# Shaping a minibinder against Brumimicrobium SecB

The target, preprotein translocase subunit SecB from Brumimicrobium: MKSKVDADKINLLFVKTLKSNIEVGSNFIKEEGQEYHLSLGQESGLNLDEKKIAFTLKVLIEFPNTNEDAKAQAEFVLQFLFEIENLDKLVTLDDEGAITVSGELSMTLAGISYSTARGIILNTTEQSTIRGILLPVISPAKLFTKGKIQL

The starting design, a 92-residue minibinder: DNIYLLLFRIVDGGVIEMSVRKIKDDILRAVVKYDGEGDSKEVIEVFEDALLKAYEVAKREGIKKIEFIFKIKNEKLKKKIEKIGEKVKKKL

Co-folded model of the target and the binder:
Amino acid sequence: MKSKVDADKINLLFVKTLKSNIEVGSNFIKEEGQEYHLSLGQESGLNLDEKKIAFTLKVLIEFPNTNEDAKAQAEFVLQFLFEIENLDKLVTLDDEGAITVSGELSMTLAGISYSTARGIILNTTEQSTIRGILLPVISPAKLFTKGKIQL
Amino acid sequence: DNIYLLLFRIVDGGVIEMSVRKIKDDILRAVVKYDGEGDSKEVIEVFEDALLKAYEVAKREGIKKIEFIFKIKNEKLKKKIEKIGEKVKKKL
């Protein structure tokens, strides 16, 4: 019988910026409401004995242009270390060592990580030419499908 | 017991799951599952990306051997993915 996710047992221990890069072409001009492409990626690591999951979120923001000097992009890689006090009740380990994590837990951690990244990226980009990057609201499930989001 | 990488991807109506851990001395085990029946180009591309990420873990951790275990229902797909796995292992 699978246990439910209990928010009172989830602890976000720290957030680490592994990459924060903003590249702005010399002729790039930021316009109000300018469209950009958003690419999202994620991966996780788990330590069952310590009851920890490290969730790594990769965010690529691209402002395309036919002129290379008028392009801009930003790339962020953020790692979120979670402690889940009942992690052992939320994973399954088979005879061959395959681990399955509760879908509810995965969605919860993805949602927390993405929402936190929204704030971090907004703050980080405030001082740059691409000011105004606010990640859209999405279903956390979109982090687990491959694809771009055009905004 | 440390799991270096957990990946799952929703593709072509199914879920690809991979868990990567060290076993024994110098062997990285990647167990890769797919519960879908499709064998589209997109499915194969997602599998290839996952297997390359397992290679990147082995390289990062200094582990010299990878063992792939494939739990794939579609036997034709399974054989294609096994070939990709052998190519990935040779890069080490």
């Amino acid at each position: 019988m699978k246990s439910k996710v209990d928010a009172d047992k989830i602890n976000l221990l720290f957030v680490k910026t592994l990459k924060s890069n903003i590249e702005v072409g010399s002729n790039f001009i930021k316009e109000e409401g300018q469209e950009y492409h958003l690419s999202l990626g994620q991966e996780s690591g788990l330590n069952l004995d310590e009851k920890k999951i490290a969730f790594t979120l990769k965010v690529l923001i691209e402002f395309p242009n036919t002129n290379e000097d008028a392009k801009a992009q930003a790339e962020f890689v953020l790692q979120f270390l979670f402690e889940i006090e009942n992690l052992d009740k939320l994973v399954t380990l088979d005879d061959e060592g395959a681990i399955t994590v509760s879908g509810e837990l995965s969605m919860t951690l993805a949602g927390i990580s993405y929402s936190t990244a929204r704030g971090i990226i907004l703050n980080t980009t405030e001082q740059s030419t691409i000011r105004g990057i606010l990640l859209p609201v999405i279903s956390p499930a979109k982090l687990f499908t491959k694809g771009k989001i055009q905004l | 017991d440390n799991i270096y990488l957990l990946l799952f991807r929703i593709v072509d109506g199914g879920v690809i799951e991979m868990s990567v851990r060290k076993i024994k001395d110098d062997i990285l085990r990647a167990v890769v599952k797919y519960d879908g029946e499709g064998d589209s180009k997109e499915v194969i591309e997602v599998f290839e990306d996952a297997l390359l990420k397992a290679y990147e873990v082995a390289k990062r951790e200094g582990i010299k051997k990878i063992e792939f275990i494939f739990k794939i229902k579609n036997e034709k797909l399974k054989k294609k993915i096994e070939k990709i796995g052998e190519k990935v292992k040779k890069k080490l």

In the starting model, the binder's N-terminal loop and first strand ran along a target strand, making backbone hydrogen bonds with the target's Leu46 and Ser44 and, farther along, Phe144. The binder's other strands faced target residues Asp94 through Ile99. All structures and binding effects here were computed, and none was measured.

## The N-terminal loop, first strand and helix

The first mutant put methionine in place of the binder's Ile3 and came out behind in the prediction. Ile3 had rested against the target's Leu46 and Ile99, with a backbone hydrogen bond to Leu46. Methionine is also hydrophobic but more flexible, and may have anchored the loop less well, though the model could not place this mutant reliably.

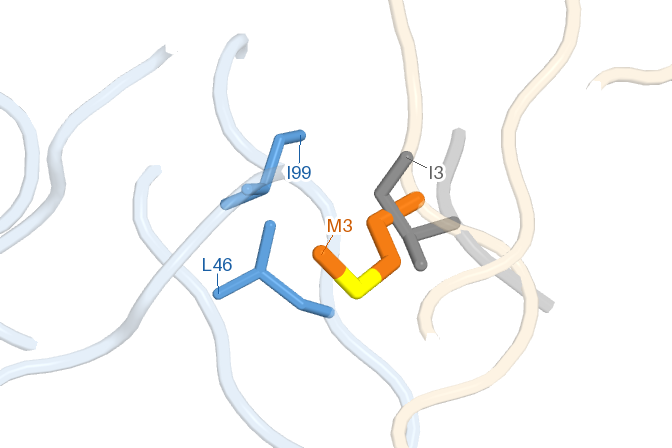
Methionine (orange) in place of Ile3 (gray), with the target's Leu46 and Ile99 in blue. Dashes in these pictures mark polar contacts in a single prediction; a bond that most other predictions lack is treated as absent in the text.

Leucine in place of Phe8, glutamate in place of Arg21 and asparagine in place of the binder's Asp49 together gave a large predicted loss. Phe8 had lain against the target's Ser106 and Phe144, and Arg21 against its Gly97, while Asp49 had no consistent partner. With no trustworthy bound arrangement, the loss could not be traced to any one replacement.

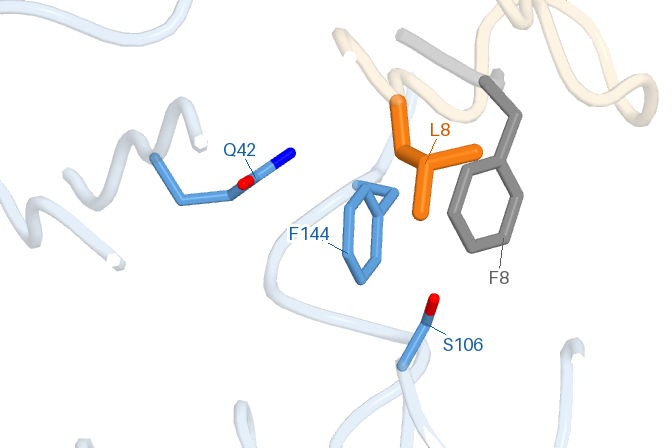
Leucine in place of Phe8, with the target's Gln42, Ser106 and Phe144.

Serine in place of the binder's Asp49 was computed to be unfavorable. This helix residue had made no stable contact with the target, and the mutant's docking was uncertain, so the contacts offered no explanation.

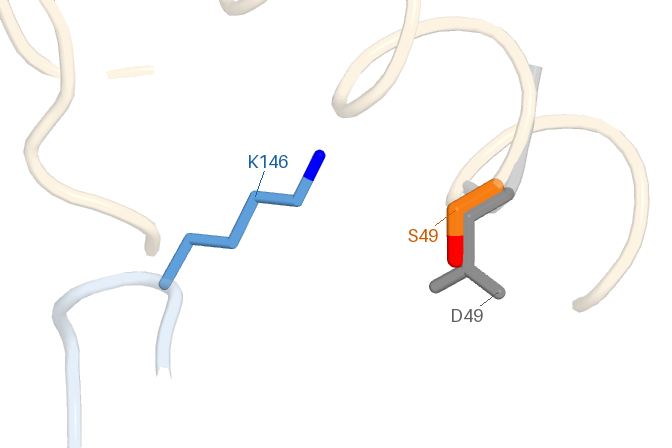
Serine in place of the binder's Asp49, with the target's Lys146.

With tryptophan in place of Ile3, predicted affinity increased sharply. The new side chain spread over the target's Gly45, Leu46, Asn47, Lys52 and Ala54. The binder's Tyr4 took over the backbone bond to Leu46 and leaned on the target's Ile99, while its Asn2 hydrogen-bonded to the target's Asp49. A broad, rigid ring probably covered this patch better than isoleucine or methionine could, outweighing contacts lost at the binder's Leu7 and Ser19. This became the best design so far.

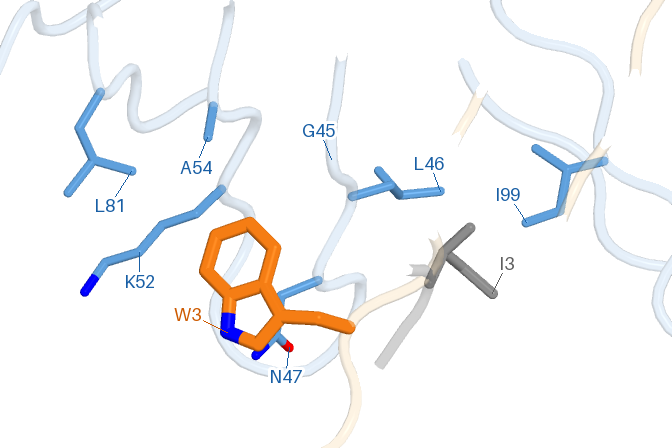
Tryptophan in place of Ile3, with target residues including Gly45, Leu46, Asn47, Lys52 and Ala54.

Combining asparagine in place of Leu6, tryptophan in place of Phe8 and aspartate in place of Arg9 made binding less likely, by the model. Asn6 kept the backbone pairing with the target's Ser44 but gave up leucine's packing against Ser44, Leu46 and Ile99. Trp8 held on to the target's Phe144 but not Ser106, and Asp9 reached its Lys146. Putting a polar amide on a hydrophobic patch was a plausible cost, although it was not tested separately.

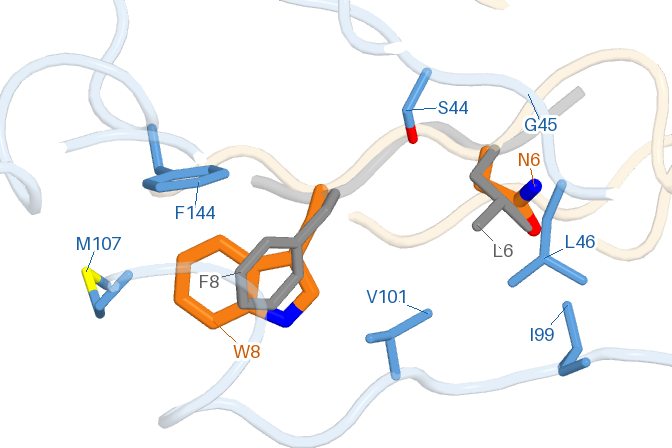
Asparagine in place of Leu6 and tryptophan in place of Phe8, with target residues including Ser44, Leu46, Ile99 and Phe144.

Leucine in place of Phe8, now alone and alongside Trp3, came out ahead in the prediction. Leu8 kept contact with the target's Phe144 but lost the packing on Ser106 and a backbone hydrogen bond to Gln42. Meanwhile, the binder's Ile10 gained contact with the target's Ala141, so the smaller side chain may have let the strand settle better. This replacement had earlier been part of a large predicted loss, a reminder that a group's result says little about each member. Leu8 was carried forward.

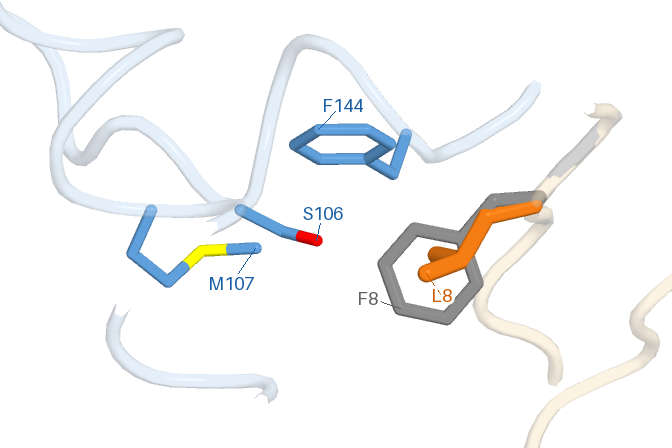
Leucine in place of Phe8, with the target's Ser106, Met107 and Phe144.

## Around the target's Glu43 and the flanks of the strand

Tyrosine in place of the binder's Lys53 left predicted affinity about the same and was not kept. A salt bridge to the target's Glu43 became a hydrogen bond. The binder's Glu17 gained a bond to the backbone of the target's Val101, while its Leu5 and Ile10 lost some packing. The charge pair appeared replaceable.

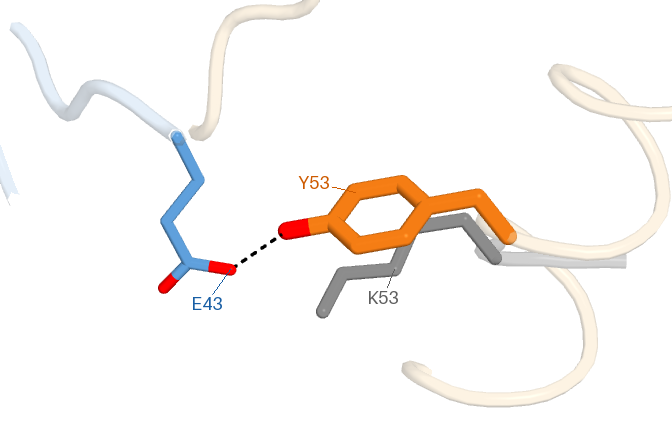
Tyrosine in place of Lys53, with the target's Glu43.

Phenylalanine in place of Leu7, lysine in place of Leu8 and serine in place of Lys53 were together computed to be neutral, and were set aside. Neither residue at position 7 engaged the target steadily, and Ser53 lost the link to the target's Glu43. Lys8 lay against the target's Phe144 and hydrogen-bonded to its Ser106. Lysine's hydrocarbon stem can stand in for leucine while its tip finds a polar partner, which may have offset losses elsewhere.

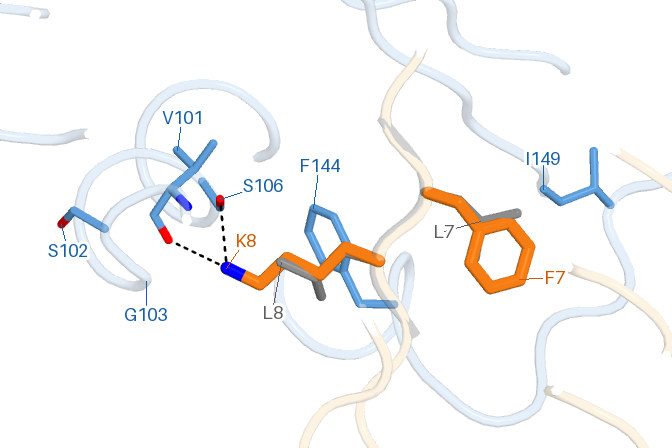
Lysine in place of Leu8 and phenylalanine in place of Leu7, with target residues including Ser106 and Phe144.

A mutant with glutamate in place of Arg9, isoleucine in place of Arg29 and phenylalanine in place of Lys33 fell far behind in the prediction. Positions 9 and 29 only grazed the target before and after. Phe33 could not keep lysine's hydrogen bond to the target's Thr100, and the binder's Leu6, Glu17 and Ser19 lost contacts with the target's Ile99, Thr100 and Gly97, respectively. That stretch seemed to loosen, but no single replacement could be blamed.

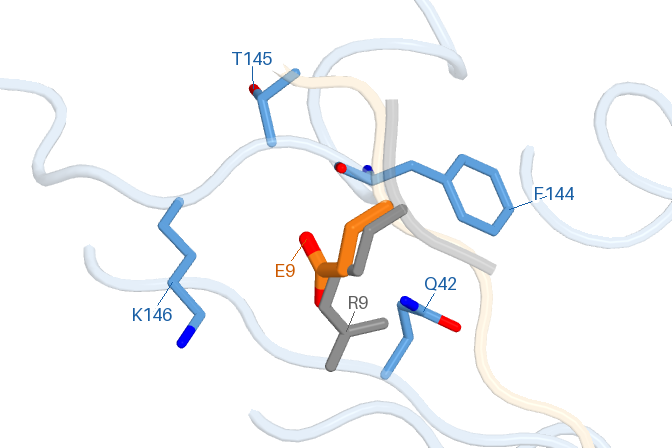
Glutamate in place of Arg9, with the target's Gln42, Phe144, Thr145 and Lys146.

Serine in place of Asp1, arginine in place of Lys22 and asparagine in place of Gly38 brought a predicted gain, and all were adopted into the best design so far. Ser1 just brushed the target's Asn47, and the other positions had no lasting contact. The binder's Arg9 now rested on the target's Lys146, while Ile10 lost the target's Thr145 and Lys33 its bond to Thr100. These shifts did not clearly account for the gain.

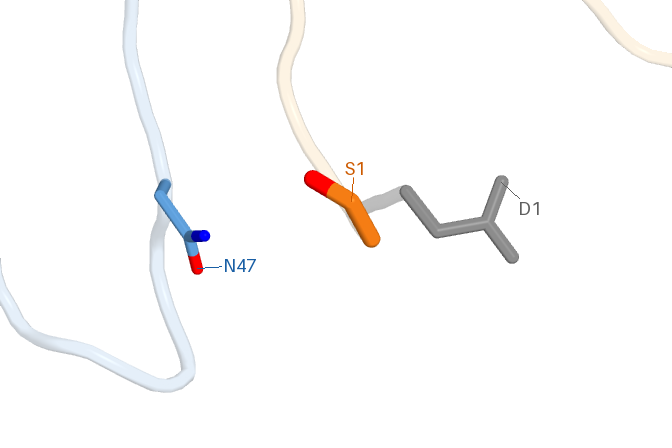
Serine in place of Asp1, with the target's Asn47.

## The sheet face and the paired strand

Predicted affinity decreased with glutamate in place of the binder's Val31. Valine had sat against the target's Gly97 and Ala98. Glutamate still touched Ala98 and bonded to its backbone, but brought a negative charge close to the target's Asp94 and Glu96. Repulsion probably outweighed the new bond, and the binder's Leu6, Glu17 and Ser19 also lost contacts.

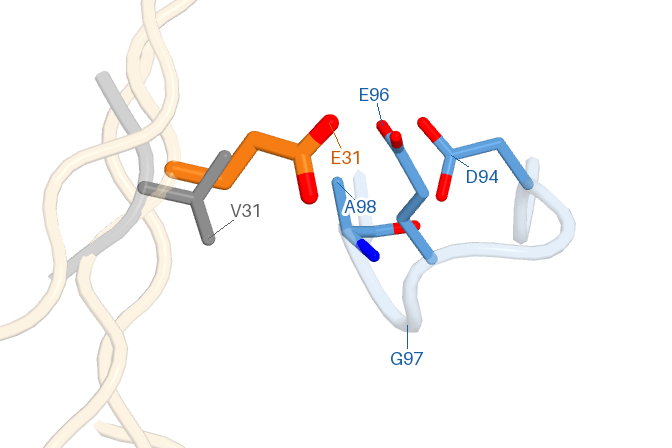
Glutamate in place of Val31, with the target's Asp94, Glu96, Gly97 and Ala98.

Proline in place of Leu5 was computed to be strongly unfavorable. Leucine had packed against the target's Glu43, whereas proline only skimmed its Ser44 and Gly45, and the neighboring Leu6 lost the target's Ile99. Proline lacks a backbone NH and fits poorly in a sheet, so it likely distorted the strand between the binder's Tyr4 and Leu6, both of which paired with the target.

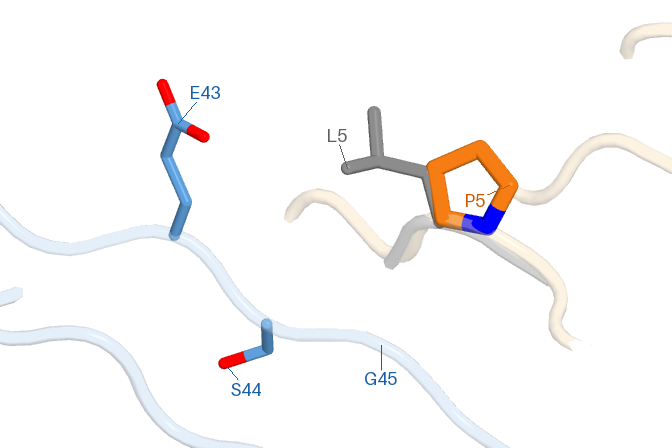
Proline in place of Leu5, with the target's Glu43, Ser44 and Gly45.

Leucine in place of Ile10 came out level in the prediction and was not retained. Both packed against the target's Ala141 and Phe144 and kept the backbone bond to Phe144, suggesting that branching mattered little here.

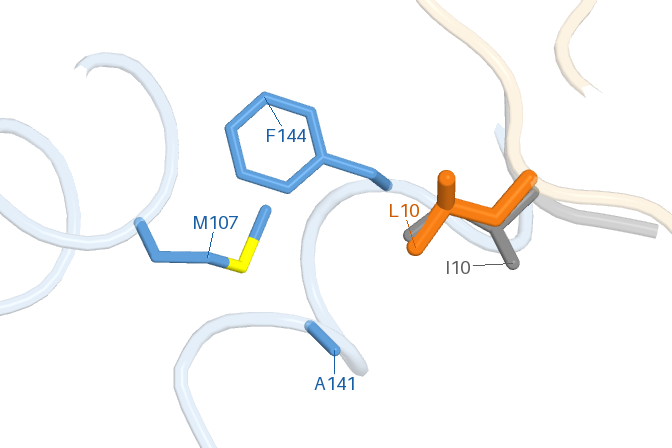
Leucine in place of Ile10, with the target's Met107, Ala141 and Phe144.

With leucine in place of Lys71, binding was about as likely, by the model, and lysine stayed. Salt bridges to the target's Asp94 and Glu96 gave way to packing against Glu96. Water competes for such charge pairs, which may explain why they were dispensable.

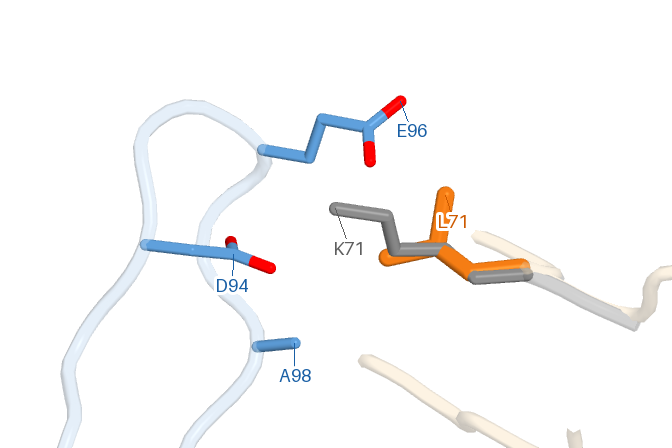
Leucine in place of Lys71, with the target's Asp94, Glu96 and Ala98.

Glutamine in place of Arg29 produced no clear predicted change and was also left out. Only a glancing contact with the target's Glu96 disappeared, and the binder's Lys33 regained its bond to the target's Thr100.

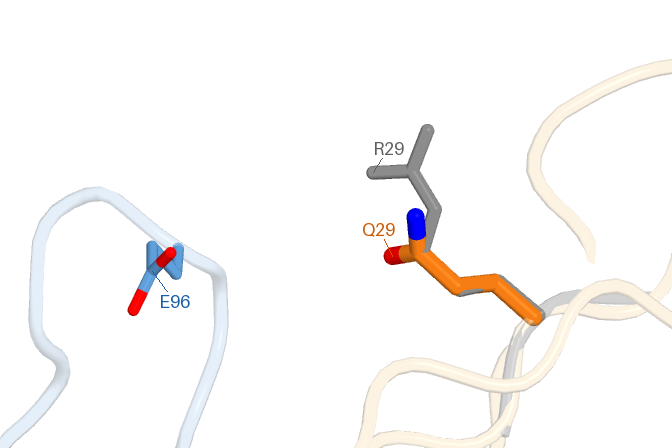
Glutamine in place of Arg29, with the target's Glu96.

## The whole interface

The best design overall carried Ser1, Trp3, Leu8, Arg22 and Asn38. It came out far ahead of the start in the prediction, with a confidently modelled interface.

Its sequence: SNWYLLLLRIVDGGVIEMSVRRIKDDILRAVVKYDGENDSKEVIEVFEDALLKAYEVAKREGIKKIEFIFKIKNEKLKKKIEKIGEKVKKKL

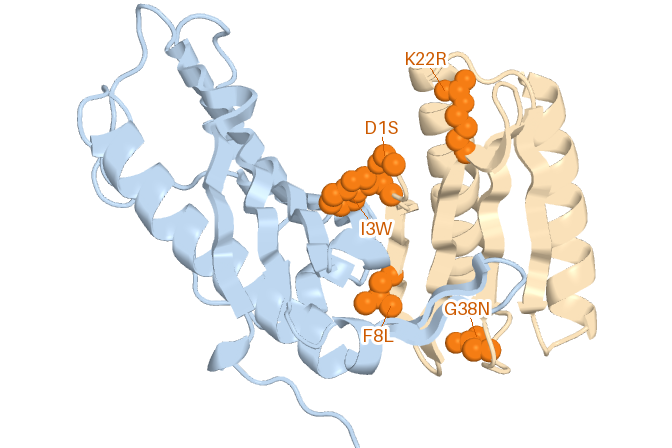
The final complex, with the target pale blue, the binder pale orange and side chains that differ from the start as orange spheres.

The predictions favor a binder whose first strand pairs with the target's backbone, through position 4 at Leu46, position 6 at Ser44 and position 10 at Phe144. They favor tryptophan at position 3, covering the target's Gly45 to Asn47, Lys52 and Ala54. Leucine is preferred over phenylalanine at position 8, and either isoleucine or leucine suits position 10. Hydrophobic packing from position 6 onto the target's Leu46 and Ile99 looks worth keeping, though that evidence is indirect, as does a small nonpolar residue at position 31.

The salt bridges from the binder's Lys53 and Lys71 each appear optional. The predictions argue against methionine at position 3, proline at position 5 and a negative charge at position 31, beside the target's Asp94 and Glu96.